User: The target is an anaerobic benzoate catabolism transcriptional regulator from Planctomycetia, possibly just one domain of it, and the binder is a nanobody.

Target sequence: MLSKDCKHPTILGGKQQPAATTESEAEMTFGERVRELRHAKGWSLRVLAEKVDVGFTYLSRVENGRLNFGDYPSDALIHRLADALEADEEELTVLAERVPERIRRRVLQRPDVFGALANCDDKTLDKLMTEIGKKRRNR

Starting nanobody: QVQLQESGGGLVEAGGSLRLSCLGSGLVSSLIAMGWFRQAPGKEREFVASIRLRSGQTNYADSVKGRFTISRDNAKNTVYLQMSSLKPEDTAVYYCAGADRNGKKVWGQGTQVTVSS

Here is the predicted structure of the unmutated complex.
Amino acid sequence: MLSKDCKHPTILGGKQQPAATTESEAEMTFGERVRELRHAKGWSLRVLAEKVDVGFTYLSRVENGRLNFGDYPSDALIHRLADALEADEEELTVLAERVPERIRRRVLQRPDVFGALANCDDKTLDKLMTEIGKKRRNR
Amino acid sequence: QVQLQESGGGLVEAGGSLRLSCLGSGLVSSLIAMGWFRQAPGKEREFVASIRLRSGQTNYADSVKGRFTISRDNAKNTVYLQMSSLKPEDTAVYYCAGADRNGKKVWGQGTQVTVSS
Repeated sequence: MLSKDCKHPTILGGKQQPAATTESEAEMTFGERVRELRHAKGWSLRVLAEKVDVGFTYLSRVENGRLNFGDYPSDALIHRLADALEADEEELTVLAERVPERIRRRVLQRPDVFGALANCDDKTLDKLMTEIGKKRRNR
Repeated sequence: QVQLQESGGGLVEAGGSLRLSCLGSGLVSSLIAMGWFRQAPGKEREFVASIRLRSGQTNYADSVKGRFTISRDNAKNTVYLQMSSLKPEDTAVYYCAGADRNGKKVWGQGTQVTVSS
């Protein structure tokens, strides 16, 4: 049950992105989230670096957002970080600006659904999230 | 396949300002960051500035901090480099770069910036 805003293809093509800089200051960067999780474990950078098999200097650059262009964490490193930190791997994946594999598979299974969703505005997507929450509670 | 097209280069007097633009086209959704590099004659290409496309997080070379600002236009797949307080040593060909999730880079053809004294 999608609103007419979702079924009407909008002029909002794939070139438009929501302004992540407006009020998303509560959104952490990947590095800030990794640092937060590491601190929750009480670990030094060296301890985490050993656990995930990278140099501590590289991990420091990851946490502080000072990576050289193109030296961004691999999927394998994101997995090892999530495992070591006992953290939500999909959250870390999205913060690293990647699509989790579970979601990618669903897109391929239901391209009709995700095609329609890609044209929805944020208000419609918020309404859909509320509706999904109702169905999960009513089970 | 991603194509990057720079514009905005030219001749400018020392102390002046210039804004470079980099338009991405094609499979731009594959990129996680865009940035600028520069290459002066006889020198290696060096990093200038970058921006993470989702978060907006920026990074700058020490030589340009406080003088250059990288930004993006969310609607246009365009990244800008606002250059202020230009010095002759900023003279170079400026290249736009994109990076994907695997660290592979794509490059534009470059735009000449010449700062005269």

Where is the site?

Reply: It lies in target loops, at E23, T29, L67, F69, G70, Y72, E97 and R98. Numbering is sequential along each chain, with no antibody scheme. All structures and outcomes here are computed by a structural model and remain unverified by measurement.

User: Would swapping the starting design for the G35T/L53N variant improve our hit?

Reply: No, a setback is predicted. The mutations enlarge a CDR1 glycine and make a CDR2 leucine polar. Neither design docks convincingly, so contacts cannot explain the drop.

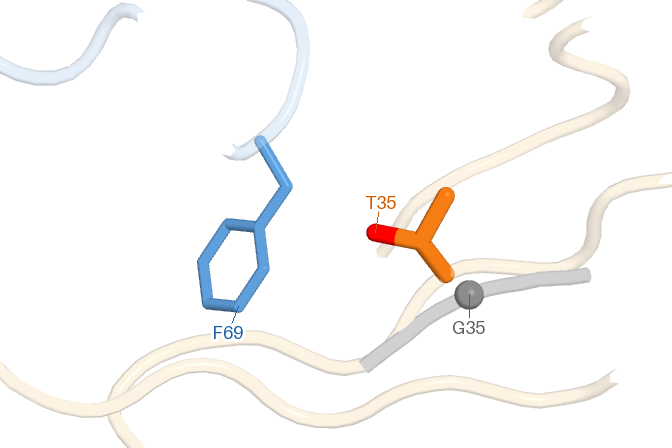
G35T near target F69, with the old side chain gray, the new one orange and target residues blue. Dashes in these pictures mark polar contacts in a single prediction; the text counts only contacts that most of the models share.

User: Where does G35K/G103S stand relative to the start?

Reply: Behind it, by prediction. Replacing glycines in CDR1 and CDR3 restricts the backbone, but with no reliable pose the cause is unclear.

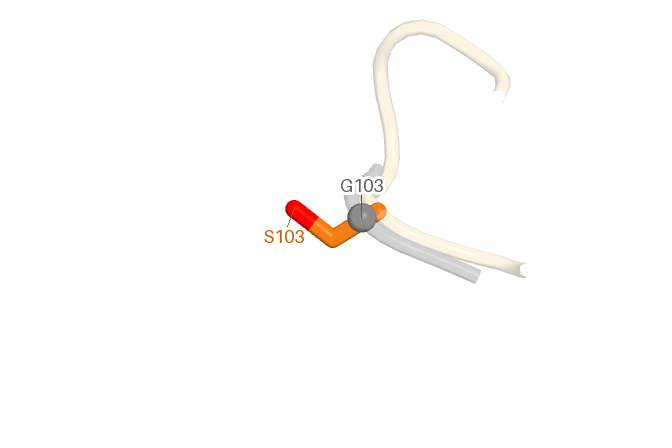
G103S, with the old binder laid onto the new pose and no target residue close enough to draw.

User: Does A97L impair binding?

Reply: Yes, predicted binding is impaired. The binder gains bulk at the base of CDR3, and its placement stays uncertain.

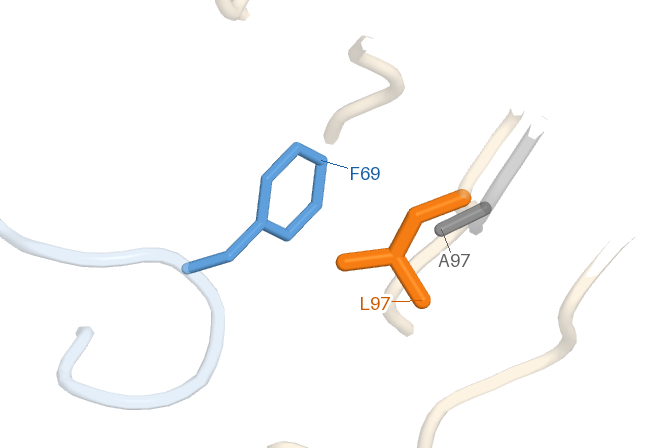
A97L near target F69.

User: Does L53Y tend to improve or spoil binding?

Reply: It seems to do neither in the model. An aromatic ring at this CDR2 position leaves the pose unresolved.

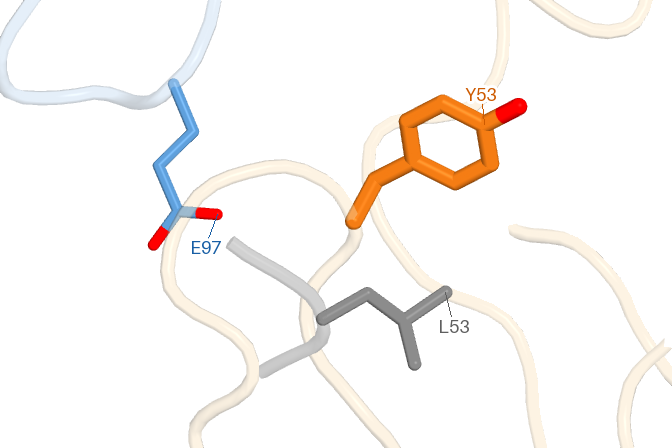
L53Y near target E97.

User: Give a verdict on I32T/G98H: tighter, looser or the same?

Reply: Looser, as modelled. CDR1 loses some hydrophobic surface and CDR3 gains a ring, again without a dependable pose. The start remains the current lead.

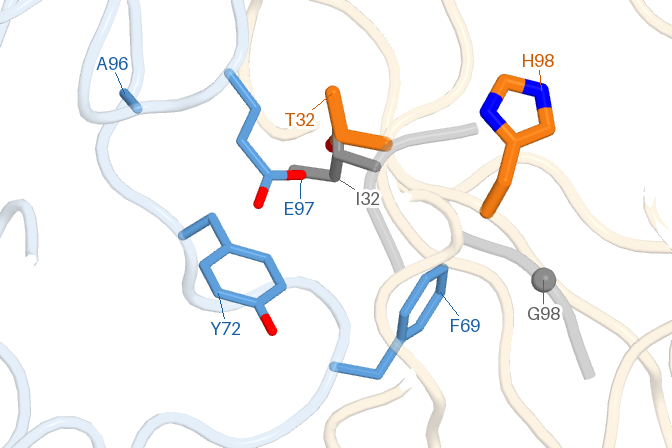
I32T/G98H near target F69, Y72, A96 and E97.

User: Thinking about Q57R/N102D. Worth it?

Reply: Probably, yes. A gain in binding is predicted, and this becomes the current lead. A pose emerges in which binder D102, in CDR3, brushes target G70 and R98, while R57 in CDR2 has no lasting contact. An acid plausibly suits the positive R98, though the two mutations cannot be judged separately.

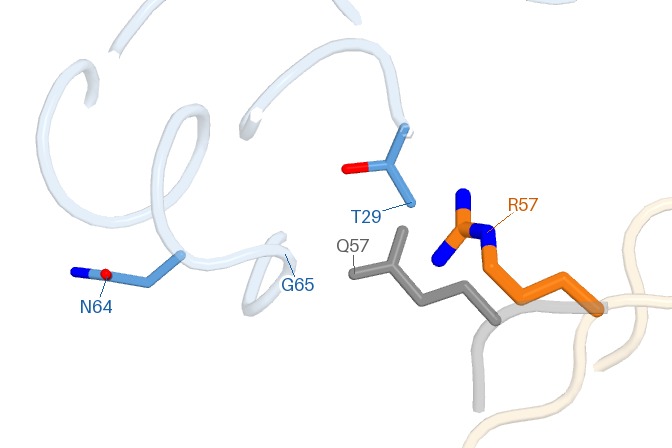
Q57R near target T29, N64 and G65.

User: Would swapping the current lead for R54L/R101P improve our hit?

Reply: Yes, an improvement is predicted, and both mutations carry forward. Binder R101 in CDR3 lies against target R98 and hydrogen-bonds to it through the backbone, but brings two positive charges together. P101 only grazes R98, and removing that repulsion may help. In CDR2, R54 skims target E97, and L54 skims E97 and V99. The pose also shifts, giving binder R57 a salt bridge with E97, so the credit is hard to assign.

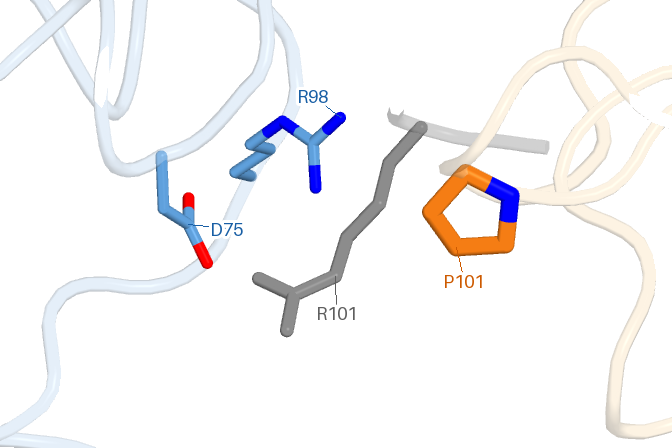
R101P near target D75 and R98.

User: Where does A99W stand relative to the current lead?

Reply: Far behind it in predicted binding. Binder A99 in CDR3 rests against target F69, and with tryptophan there the pose becomes unreliable. The large ring probably cannot fit where a methyl group does.

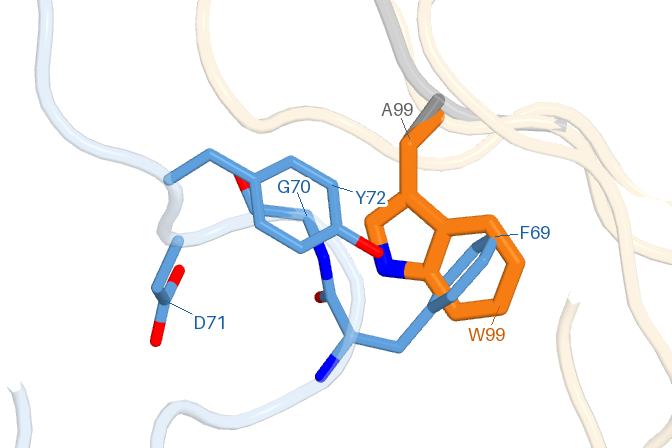
A99W laid onto the earlier design's pose, near target F69, G70, D71 and Y72.

User: Does L54D/G98Y impair binding?

Reply: Yes, severely, the model predicts. Binder L54 lightly touches target E97 and V99, and binder G98 in CDR3 lightly touches F69. The variant has no trustworthy pose. Aspartate may repel E97, or tyrosine may crowd F69.

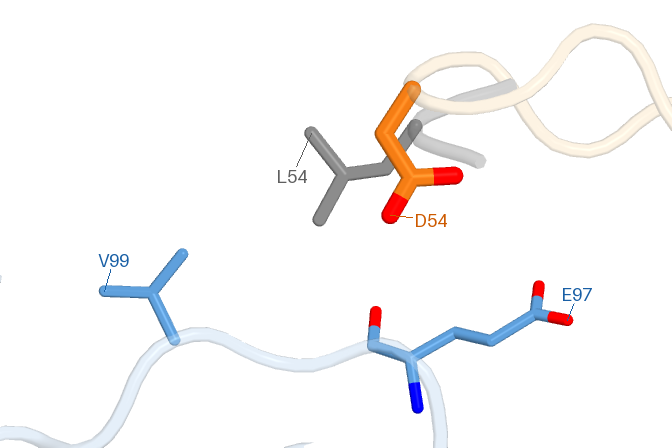
L54D near target E97 and V99.

User: Does S50V/G103P tend to improve or spoil binding?

Reply: It is expected to spoil it badly. Binder S50 in CDR2 sits against target F69, and G103 just reaches target G70. After the change, docking is uncertain. Branched valine may crowd F69, or proline may distort CDR3.

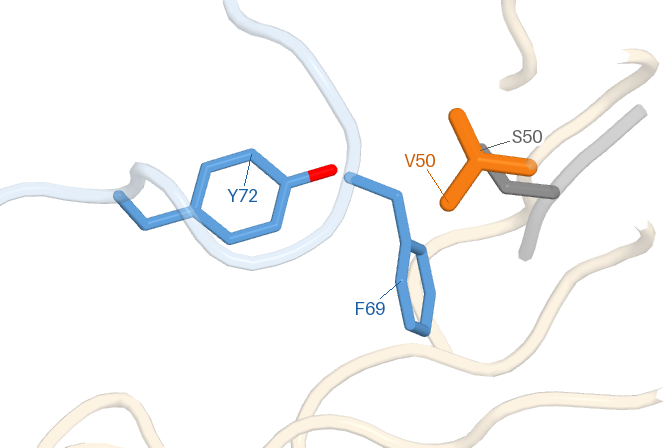
S50V near target F69 and Y72.

User: Your verdict on A33E?

Reply: Much tighter, by prediction, making it the current lead. Binder A33 in CDR1 contacts target F69 and Y72. Glutamate keeps the F69 contact and hydrogen-bonds to Y72, so it probably works by combining a nonpolar stem with an acceptor for the tyrosine hydroxyl.

The pose shifts too. Binder R57 settles against target T29, A99 against Y72, and P101 against R98. Binder R52 loses its hydrogen bond to the target A96 backbone and its packing on E97, and S55 loses its hydrogen bond to E97.

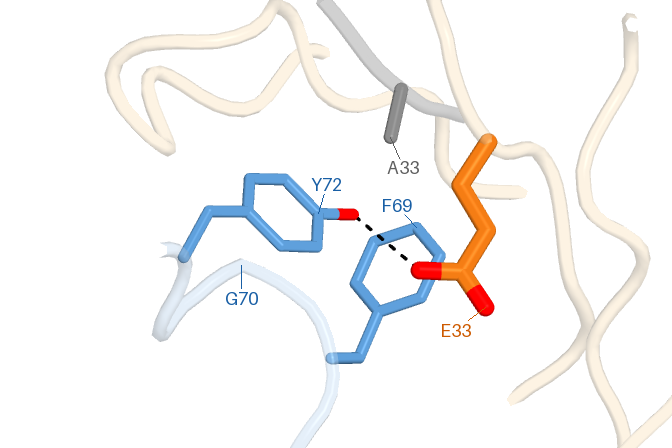
A33E near target F69, G70 and Y72.

User: Is G98N worth it?

Reply: Probably not; binding is predicted to fall. Asparagine, like glycine, hardly reaches target F69. The pose moves, bringing binder F47 against F69, and R52 and L54 against target E97. These added contacts don't explain the loss. Perhaps CDR3 needs glycine's flexibility or small size here.

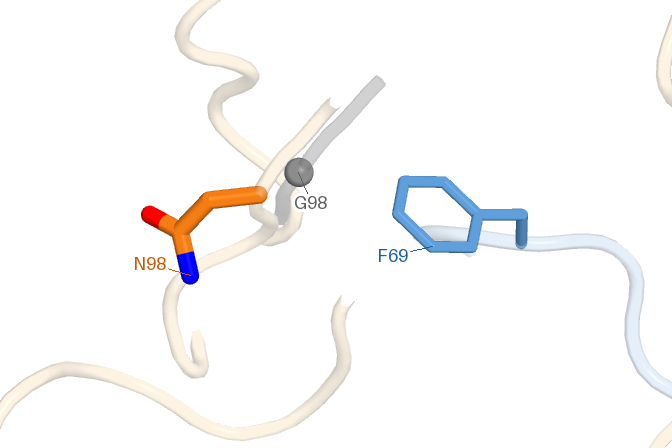
G98N near target F69.

User: Would moving to S50T/G98R improve our hit?

Reply: No, the model predicts a setback. Binder T50 contacts target F69 as serine does, and the new arginine stays marginal to that ring. In the shifted pose, binder E33 gains packing on Y72, L54 meets E97, and K105 hydrogen-bonds to the F69 backbone. Losing the glycine could account for the drop, though threonine is not cleared.

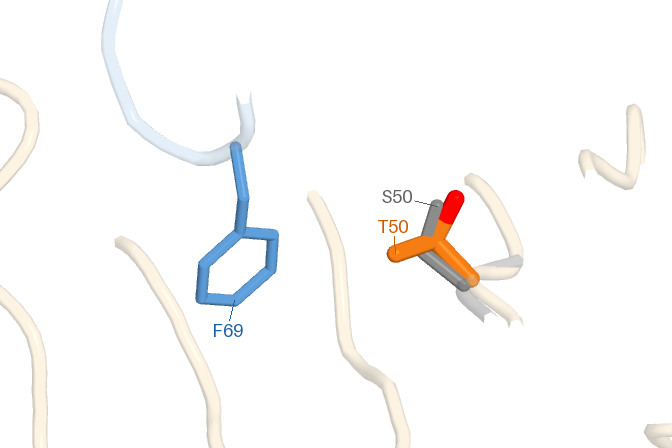
S50T near target F69.

User: Where does E33D/G98L stand?

Reply: Far behind the current lead, as computed. Binder D33 keeps the hydrogen bond to target Y72 and contacts both F69 and Y72, while L98 only grazes F69, as glycine does. The binder shifts, adding an F47 contact with F69 and an S55 hydrogen bond to E97, but breaking the salt bridge that the current lead's D102 makes with target R98. The shorter acid may pull the binder out of place, or the lost glycine may be responsible.

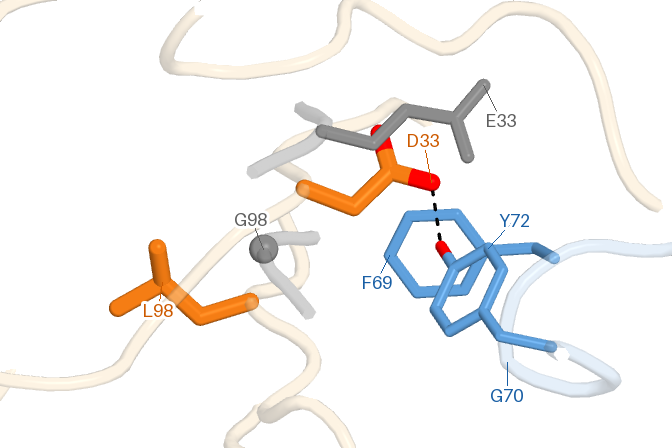
E33D/G98L near target F69, G70 and Y72.

User: Does M34I/K105Y impair binding?

Reply: Yes, it is predicted to. Binder position 34 in CDR1 scarcely touches target F69 either way. K105 in CDR3 lies against F69, and tyrosine keeps that contact, adds G70 and hydrogen-bonds to the F69 backbone. As the pose shifts, binder F47 meets F69, and R52 and L54 meet E97. The contacts offer no clear reason for the decline.

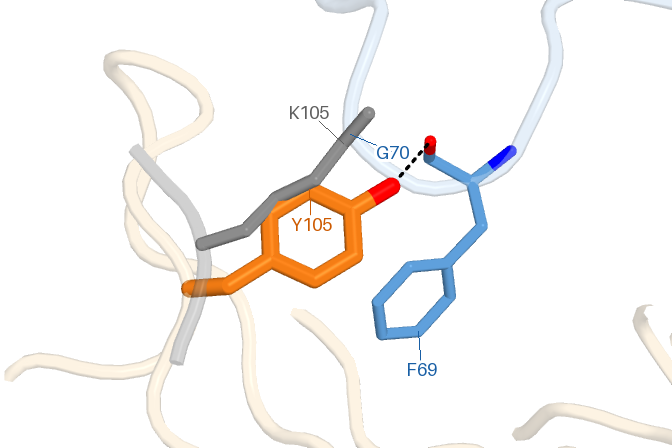
K105Y near target F69 and G70.

User: Does P101W tend to improve or spoil binding?

Reply: It tends to spoil it in the model. Tryptophan keeps proline's packing and backbone hydrogen bond with target R98, and also reaches E97. The pose moves, and binder S55 gains a hydrogen bond to E97 while D102 loses its salt bridge with R98. Compact, rigid proline may hold the neighboring acid in position better.

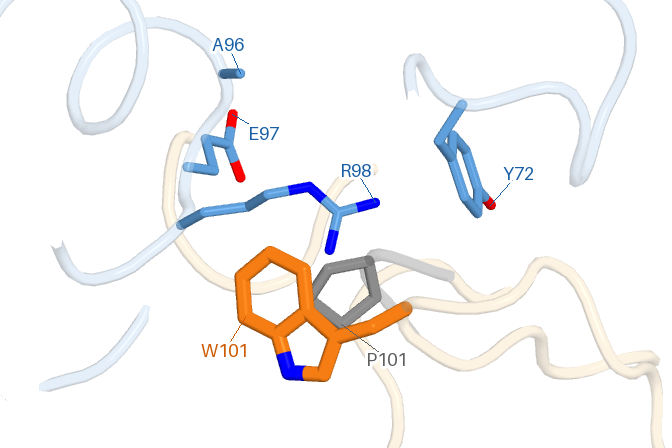
P101W near target Y72, A96, E97 and R98.

User: And I32Y/R52Y: tighter, looser or the same?

Reply: Far looser, by prediction. Binder I32 leans on target Y72, and Y32 adds packing on G70 and hydrogen bonds to the G70 and Y72 backbone. Binder R52 in CDR2 contacts Y72 and forms a salt bridge with E97, whereas Y52 touches both without a charge.

The shifted pose lets binder E33 bond to the G70 backbone and L54 contact E97 and R98. However, it loses E33's hydrogen bond to Y72, A99's packing on Y72 and R57's on T29. Losing the salt bridge and the fit around Y72 plausibly outweighs the gains, though neither mutation is tested alone.

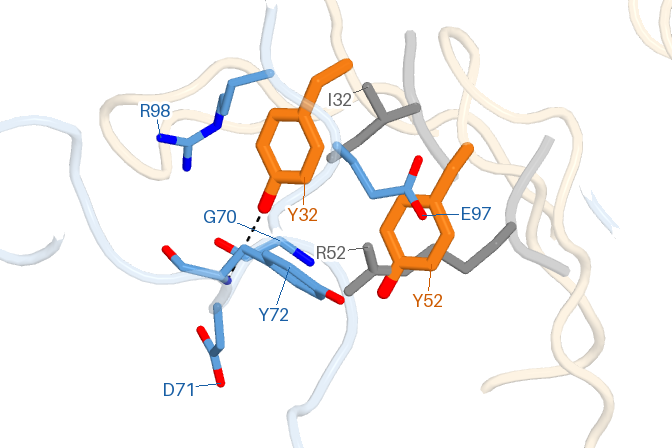
I32Y/R52Y near target G70, D71, Y72, E97 and R98.

User: Which design is best overall?

Reply: The one carrying A33E/R54L/Q57R/R101P/N102D. Its predicted binding is far better than the start's, and its interface is modelled with confidence.

Final nanobody: QVQLQESGGGLVEAGGSLRLSCLGSGLVSSLIEMGWFRQAPGKEREFVASIRLLSGRTNYADSVKGRFTISRDNAKNTVYLQMSSLKPEDTAVYYCAGADPDGKKVWGQGTQVTVSS

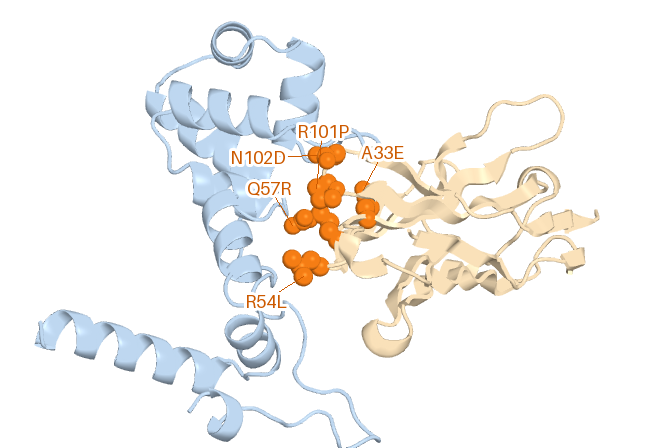
The final complex, with the target pale blue, the binder pale orange and side chains that differ from the start as orange spheres.

User: What does this target want from a binder?

Reply: The predictions favor a close fit around two target rings. F69 is enclosed by binder E33, framework F37, S50, A97, A99 and K105, and Y72 is met by I32, E33, R52 and A99. Glutamate at binder position 33, hydrogen-bonding to Y72, gives the clearest single gain.

They also favor complementary charges nearby: binder R52 for target E97, and binder D102 for target R98, with proline at 101 beside it. Binder R57 adds packing against target T29.

The binder positions to keep small are A97, G98, A99 and, less certainly, S50. The predictions argue against extra bulk there, tryptophan at 101, and probably a positive charge facing target R98. Added contacts are a poor guide by themselves, since several variants gain them and still lose predicted binding.